# Nanobody mutations against sporulation protein YqfC

The target is sporulation protein YqfC from a Clostridiales bacterium.

Target sequence: MNKKNDLKKDISDAFEIPKEIVLDMPFISLRGNNEAVVENYKGIIEYSSEKIRINTTIGILKFTGSKLAIKCIDLNNIIIIGCISQMEFL

Starting nanobody, numbered sequentially along the chain: QVQLQESGGGLVQPGGSLRLSCAASGSISDFILMGWYRQAPGKQRELVAAIIGDDNYVYADSVKGRFTISRDNAKNTVYLQMNSLKPEDTAVYYCTAQDKSTVRQYWGQGTQVTVSS

Here is the predicted structure of the unmutated complex.
């Protein structure tokens, strides 16, 4: 990993990665197995207490578990709570 | 194609109430999300309230206890009851719905809500 400096703006302008993809990449954080924060999501494909599927620029993100619910949502972020047993990209 | 039509906006005094309605029409009627966002001049569009699936209700902190979202699935209509309105609630309110099968997000044209100072 090269934390150069810089990389984000100079190199994306220099032709390697389209800016929209770099700026729109999902960021996913887990707090134990009870909470997941998905930043930069693109929509909800499926919601139930056992399965939640979220659209992202890099594919469909699927959470499997029990008592799943969406605690918080805004234009860019979604917070899933419950007992998460599995997370996978489809 | 799906069309969303908002109604119920207008001018109201502080402390007053309004009820917004949004009816969906067109070829799709099964939505995983229906809800309301708002945008005040010079600000980003922000969530007000949404219903996800059958029973997941989400509200912005700024409206909890004052606004209530509901829907009538037989009419493909979502409602926003807005009570105890404040000047900071002044905004264009947009209805939105996300189609369950295609994941497409639809937006209405917006309805103005103005809470007079």
């Amino acid at each position: 990993m090269n934390k150069k400096n810089d990389l984000k703006k100079d190199i994306s302008d220099a032709f390697e990665i389209p800016k929209e993809i770099v700026l729109d990449m999902p960021f996913i954080s887990l707090r134990g197995n009870n909470e997941a924060v998905v930043e930069n999501y693109k929509g909800i494909i499926e919601y139930s207490s056992e399965k939640i599927r979220i659209n992202t620029t890099i594919g469909i993100l699927k959470f499997t578990g029990s008592k799943l619910a969406i605690k918080c949502i805004d234009l860019n972020n979604i917070i899933i709570i419950g007992c998460i047993s599995q997370m996978e990209f489809l | 194609q799906v069309q969303l039509q908002e109604s119920g906006g207008g001018l109201v005094q502080p402390g007053g109430s309004l009820r917004l309605s949004c009816a969906a029409s067109g070829s799709i009627s099964d939505f995983i999300l229906m809800g309301w966002y708002r945008q005040a001049p010079g600000k980003q569009r922000e969530l007000v309230a949404a219903i996800i699936g059958d029973d997941n209700y989400v509200y912005a902190d700024s409206v909890k206890g004052r606004f209530t979202i509901s829907r009538d699935n037989a009419k493909n209509t979502v409602y926003l009851q807005m009570n105890s309105l404040k000047p900071e609630d002044t905004a264009v309110y947009y209805c939105t719905a996300q189609d369950k099968s295609t994941v497409r997000q639809y937006w209405g044209q917006g309805t103005q809500v103005t809470v007079s100072s």

All structures and binding outcomes here are computational predictions, and none was measured.

## I32→H, N56→Y and V58→Y

The nanobody's I32, in CDR1, lay against target I44 and E46. In CDR2, N56 touched target Y47 and I70 and hydrogen-bonded to the I70 backbone, while V58 met target C72. Together, the mutations were predicted to be deleterious. No reliable binding arrangement emerged, perhaps because three rings overcrowded the interface.

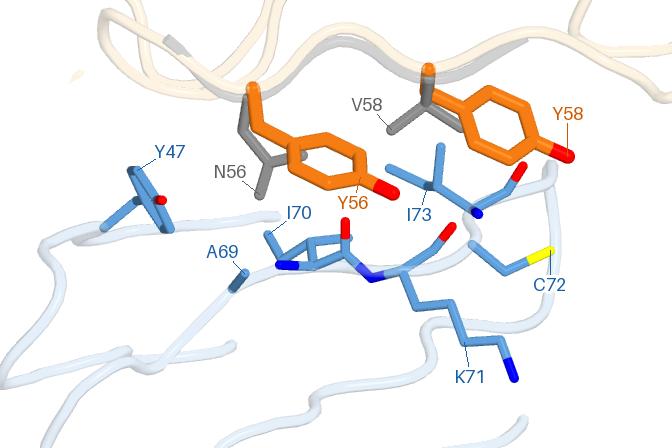
N56→Y and V58→Y overlaid on the earlier pose near target Y47, I70 and C72, with old side chains gray, new ones orange and target residues blue. Only one of the repeated predictions is pictured each time, with dashes for its possible hydrogen bonds; the discussion ignores those that don't recur across predictions.

## I52→S, D55→Y and N56→I

In CDR2, I52 reached target I44, Y47, I70 and I73, D55 grazed target Y47, and N56 bonded to the target backbone. Predicted binding was reduced, and the pose was uncertain. Serine would leave a hydrophobic patch uncovered, and an isoleucine side chain cannot hydrogen-bond, so either could have contributed.

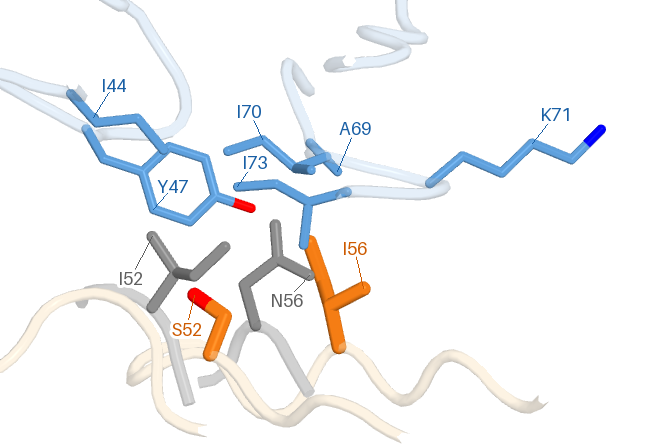
N56→I and I52→S beside target I44, Y47, I70 and I73.

## V58→I

V58 in CDR2 contacted only target C72. This variant came out ahead in the prediction and became the best design so far. I58 spanned target I70, K71, C72 and I73, suggesting that one extra carbon reached more of this strand. In this model, the nanobody's N56 also hydrogen-bonded to target Y47.

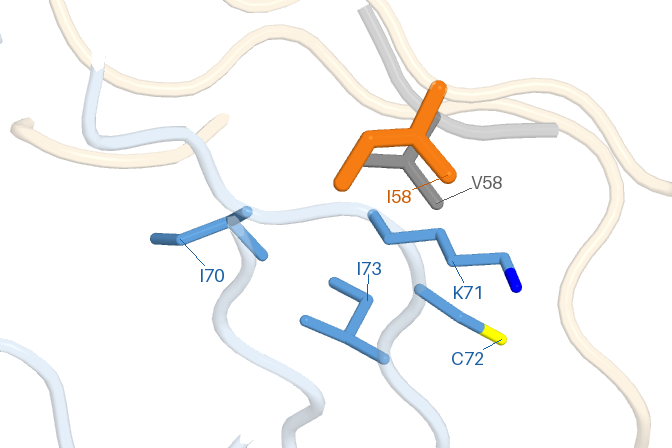
V58→I alongside target I70, K71, C72 and I73.

## I52→L, N56→W and V103→I

I52 covered the target's hydrophobic patch, N56 bonded to target Y47 and I70, and V103 in CDR3 now rested on target G43. The variant ranked far worse in the prediction and could not be placed reliably. Tryptophan in place of a small polar side chain was a plausible cause, though it was not tested alone.

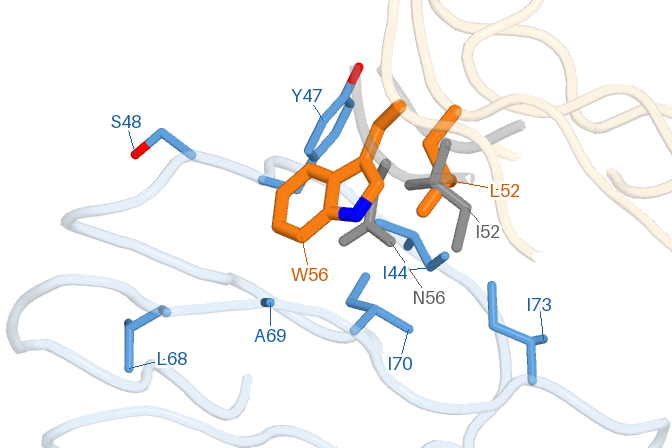
I52→L and N56→W near target I44, Y47, I70 and I73.

## I28→L, Y57→L and I58→V

Neither I28 in CDR1 nor Y57 in CDR2 made steady contact, whereas I58 ran along target I70 through I73. Predicted binding fell, with no dependable pose. Losing Y57 may have unsettled CDR2, between two contact residues, but the three effects could not be separated.

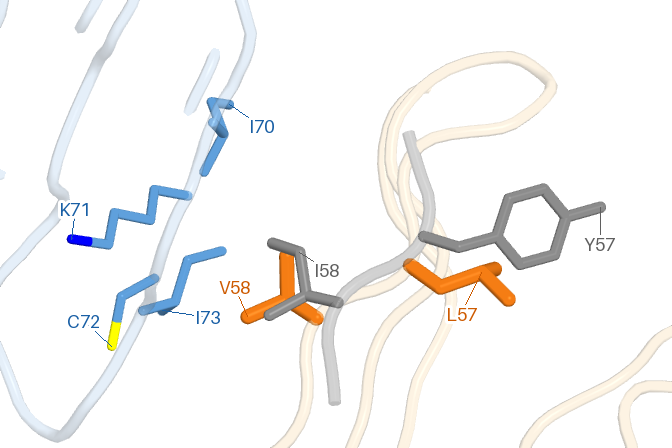
I58→V and Y57→L with target I70 through I73.

## D55→T and R104→E

D55 in CDR2 brushed target Y47, and R104 in CDR3 had no lasting partner. The pair was predicted to be beneficial and joined I58 in the best design so far. T55 still only brushed Y47 and E104 made no steady contact, so the contacts did not explain the gain.

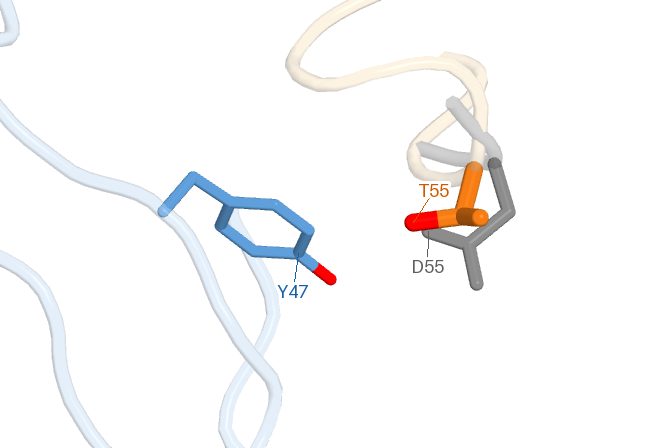
D55→T next to target Y47.

## Y57→L and Q105→N

Neither Y57 in CDR2 nor Q105 in CDR3 consistently touched the target. This variant came out behind in the prediction. N105 grazed target K42, and the nanobody's I58 regained a contact with target C72, neither of which explained the decline. Both variants carrying L57 fell behind, hinting that tyrosine supported the loop.

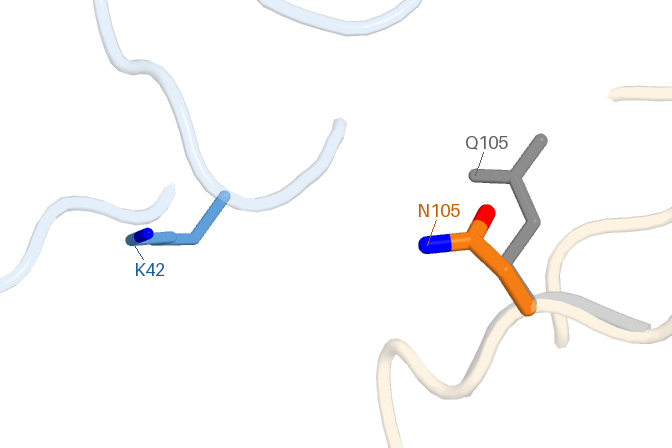
Q105→N near target K42.

## N56→M

N56 in CDR2 both touched and hydrogen-bonded to target Y47 and I70. Predicted binding was greatly reduced by this single mutation, and no trustworthy pose remained. Methionine offers nonpolar surface but lacks asparagine's amide, which suggested that the hydrogen bonds mattered.

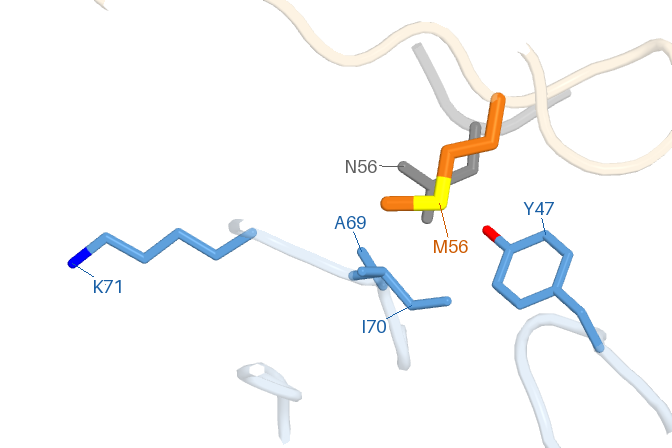
N56→M beside target Y47, A69, I70 and K71.

## G53→W, Q98→T and V103→T

G53 in CDR2 lightly touched target Y47. In CDR3, Q98 lay against target G43 and I44 and bonded to the I44 backbone, while V103 met G43. The combination was predicted to be strongly deleterious, leaving the placement unresolved. T98 may have been too short for that bond, or W53 too bulky for the loop.

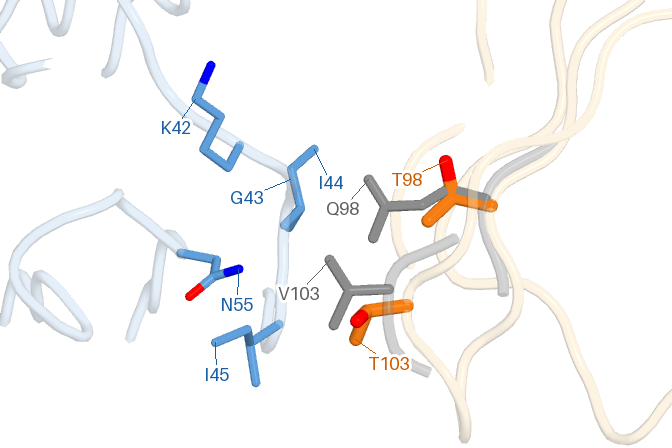
V103→T and Q98→T overlaid on the earlier pose near target G43, I44 and I45.

## K100→R

K100 in CDR3 made only glancing contact with target I45. The mutation was predicted to be neutral and was not kept. R100 touched I45 just as lightly, as might be expected when one long, positive side chain replaces another at the interface's edge.

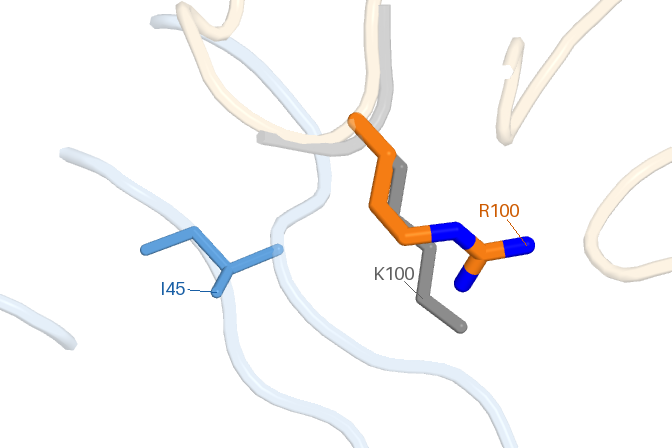
K100→R near target I45.

## V103→I

V103 in CDR3 sat against target G43. Predicted binding was essentially unchanged, so valine stayed. I103 reached target I45 and N55 as well as G43. There was evidently room for the extra carbon, but more contacts did not bring a better prediction.

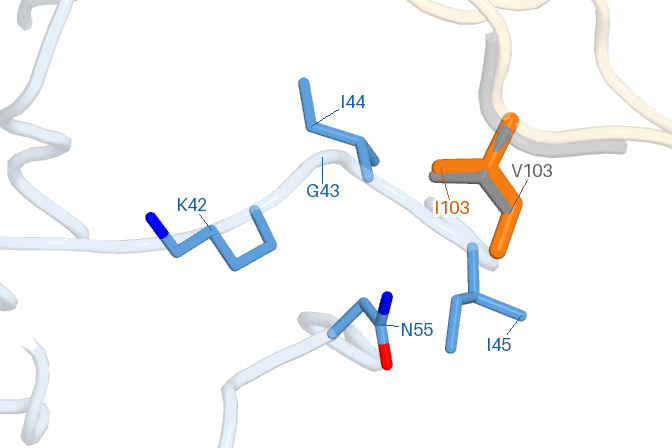
V103→I among target G43, I45 and N55.

## Q98→G and V103→S

Both CDR3 residues touched target G43, and Q98 also contacted target I44 and bonded to its backbone. The prediction put this variant far behind, without a credible pose. Removing one side chain and making the other small and polar probably stripped away much of CDR3's grip.

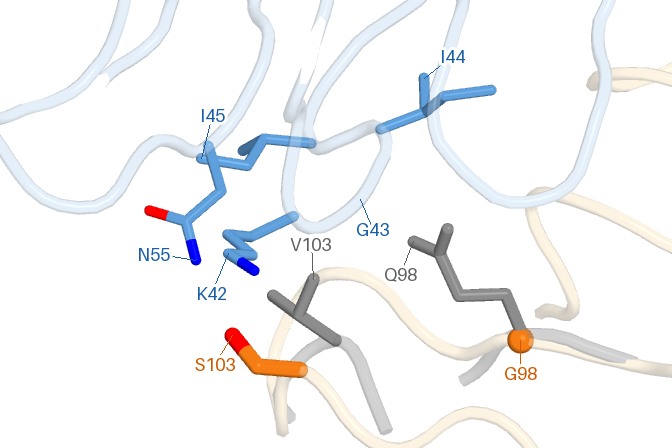
V103→S and Q98→G overlaid on the earlier pose near target G43, I44 and I45.

## N56→K

The nanobody's N56 still held its hydrogen bonds to target Y47 and the I70 backbone. Lysine was predicted to be strongly deleterious, and the complex was poorly defined. Since methionine also fared badly, the site probably needed asparagine's short, neutral amide, which a long, charged hydrogen-bond donor could not mimic.

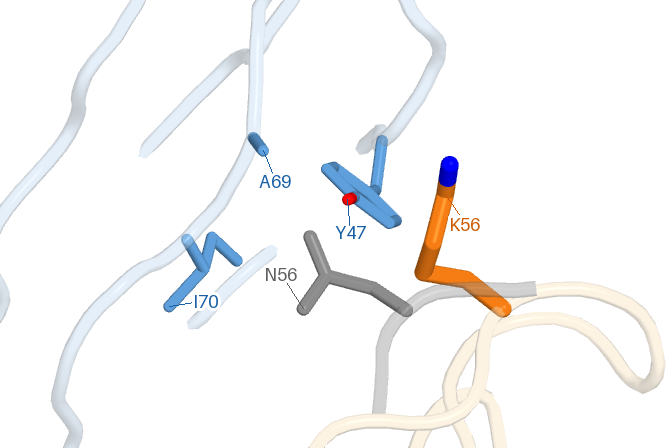
N56→K beside target Y47, A69 and I70.

## I28→L, I58→V and S101→E

I28 in CDR1 and S101 in CDR3 had no steady partners, while I58 at this stage touched target I70 and I73. Predicted binding improved, making this the best design so far. V58 contacted target I70, C72 and I73, whereas L28 and E101 stayed out of steady contact.

Valine could thus cover the strand in this background, though no single mutation could be credited. L28 and V58 had earlier fallen behind alongside L57, adding to the suspicion about L57.

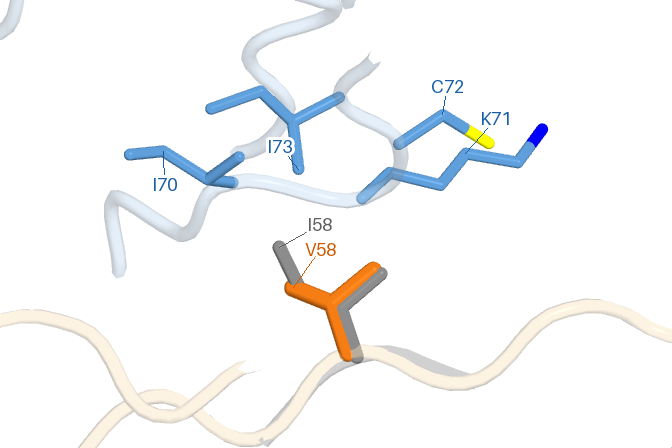
I58→V alongside target I70, C72 and I73.

## L33→I, I52→F and N56→P

L33 in CDR1 skimmed target I44 and I73, I52 covered the hydrophobic patch, and N56 bonded to target Y47 and I70. Predicted binding dropped sharply, and no convincing arrangement was found. Proline removes the amide and constrains the backbone, which might have sufficed regardless of the other mutations.

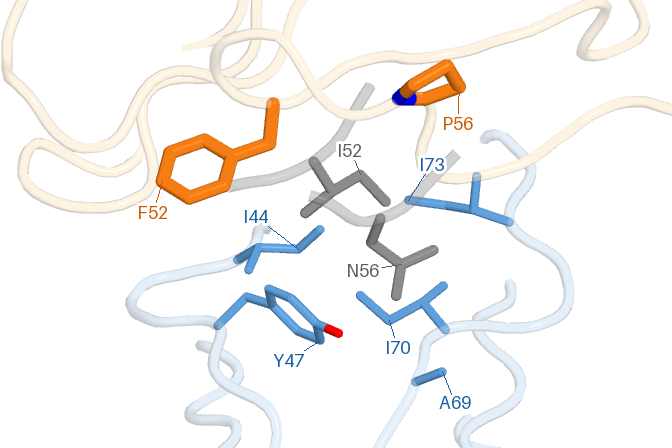
I52→F and N56→P overlaid on the earlier pose near target I44, Y47, I70 and I73.

## M34→L, D54→E and K100→G

M34 in CDR1 and D54 in CDR2 lacked steady contacts, and K100 grazed target I45. The variant ranked better in the prediction, and all three mutations entered the best design so far. L34 and E54 had no steady partners either, and G100 skimmed target I44 and I45. Elsewhere, the nanobody's I32 picked up target E46 and V103 picked up target N55, so the loops may have settled closer.

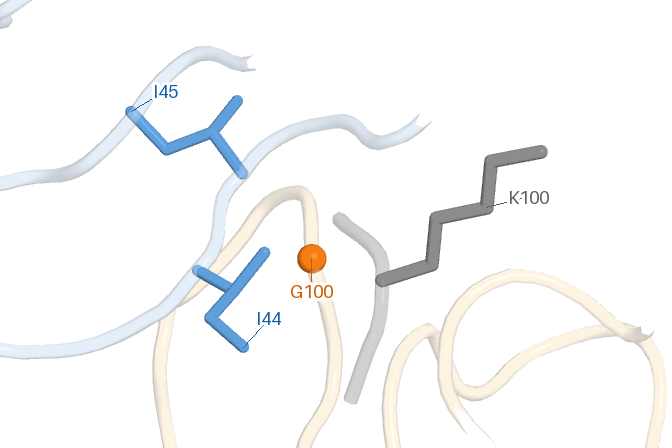
K100→G near target I44 and I45.

## G53→M, G100→S and V103→S

The nanobody's G53 brushed target Y47, G100 brushed target I44 and I45, and V103 contacted target G43 and N55. This set came out far behind in the prediction, with an unreliable pose. The loops may have needed glycine's compactness or flexibility, and serine would also give up valine's nonpolar contact.

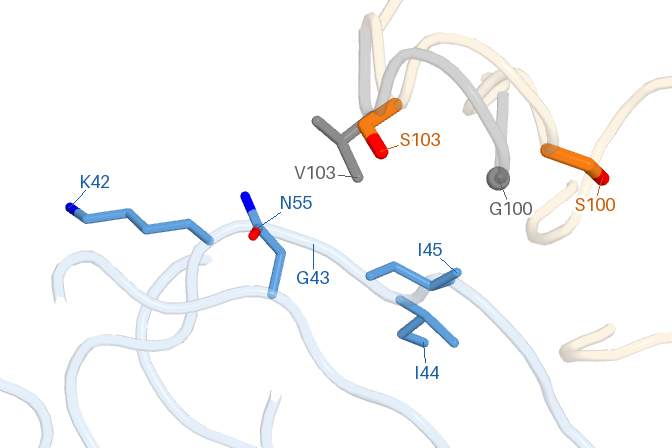
V103→S and G100→S overlaid on the earlier pose near target G43, I44, I45 and N55.

## L33→F, N56→L and Q98→E

The nanobody's L33 lightly touched target I44 and I73, N56 bonded to target Y47 and I70, and Q98 bonded to the target's I44 backbone. Predicted binding was much reduced. F33 pressed against I73, and E98 kept glutamine's contacts and hydrogen bond.

L56 still touched Y47 and I70 but lost both hydrogen bonds, and nearby V58 lost target I70 and C72. Leucine is close to asparagine in size, so this again pointed to the amide, although the other mutations may have contributed.

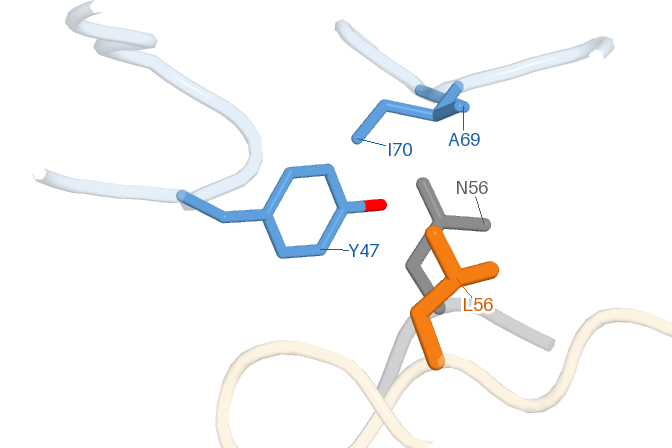
N56→L beside target Y47, A69 and I70.

## I32→Y and V58→W

The nanobody's I32 rested on target I44 and E46, and V58 on target I70, C72 and I73. The pair was predicted to be strongly deleterious and gave no settled pose. As in the first variant, rings at both positions may have been too large for surfaces suited to branched aliphatic side chains.

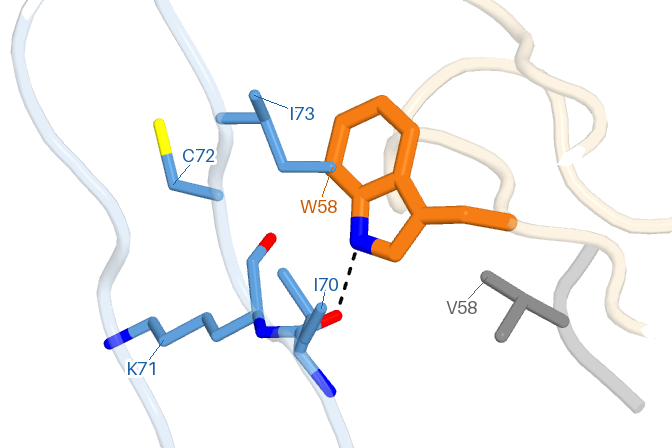
V58→W alongside target I70 through I73.

## What the predictions favor against YqfC

The best design overall carried I28→L, M34→L, D54→E, D55→T, K100→G, S101→E and R104→E, with position 58 back at valine. It ranked far better than the start in the prediction, and its interface was modelled with confidence.

Final nanobody: QVQLQESGGGLVQPGGSLRLSCAASGSLSDFILLGWYRQAPGKQRELVAAIIGETNYVYADSVKGRFTISRDNAKNTVYLQMNSLKPEDTAVYYCTAQDGETVEQYWGQGTQVTVSS

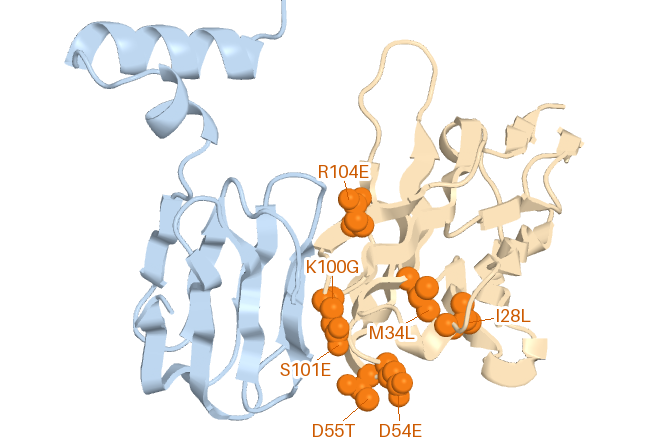
The final complex, with the target pale blue, the nanobody pale orange and side chains that differ from the start as orange spheres.

The predictions favored keeping the central contacts and adjusting their surroundings. The clearest requirement was the nanobody's N56, hydrogen-bonded to target Y47 and the I70 backbone. Every variant replacing it fell behind, including two single mutations.

Around it, the models favored branched aliphatic side chains: I52 over target I44, Y47, I70 and I73, I32 against target I44 and E46, and valine or isoleucine at 58 along target I70 to I73. In CDR3, Q98 bonded to the target's I44 backbone, and either valine or isoleucine suited 103, beside target G43 and N55. The nanobody's framework completed the interface, with L47 on target I73 and Y37 and W107 on target L75.

The predictions argued most firmly against replacing N56. They also disfavored rings at 32 and 58, replacing I52 or Y57, bulk at 53, short side chains at 98 and polar ones at 103, though these were only tested in combinations. The retained peripheral mutations made the nanobody more negative overall, but their individual roles remained unresolved.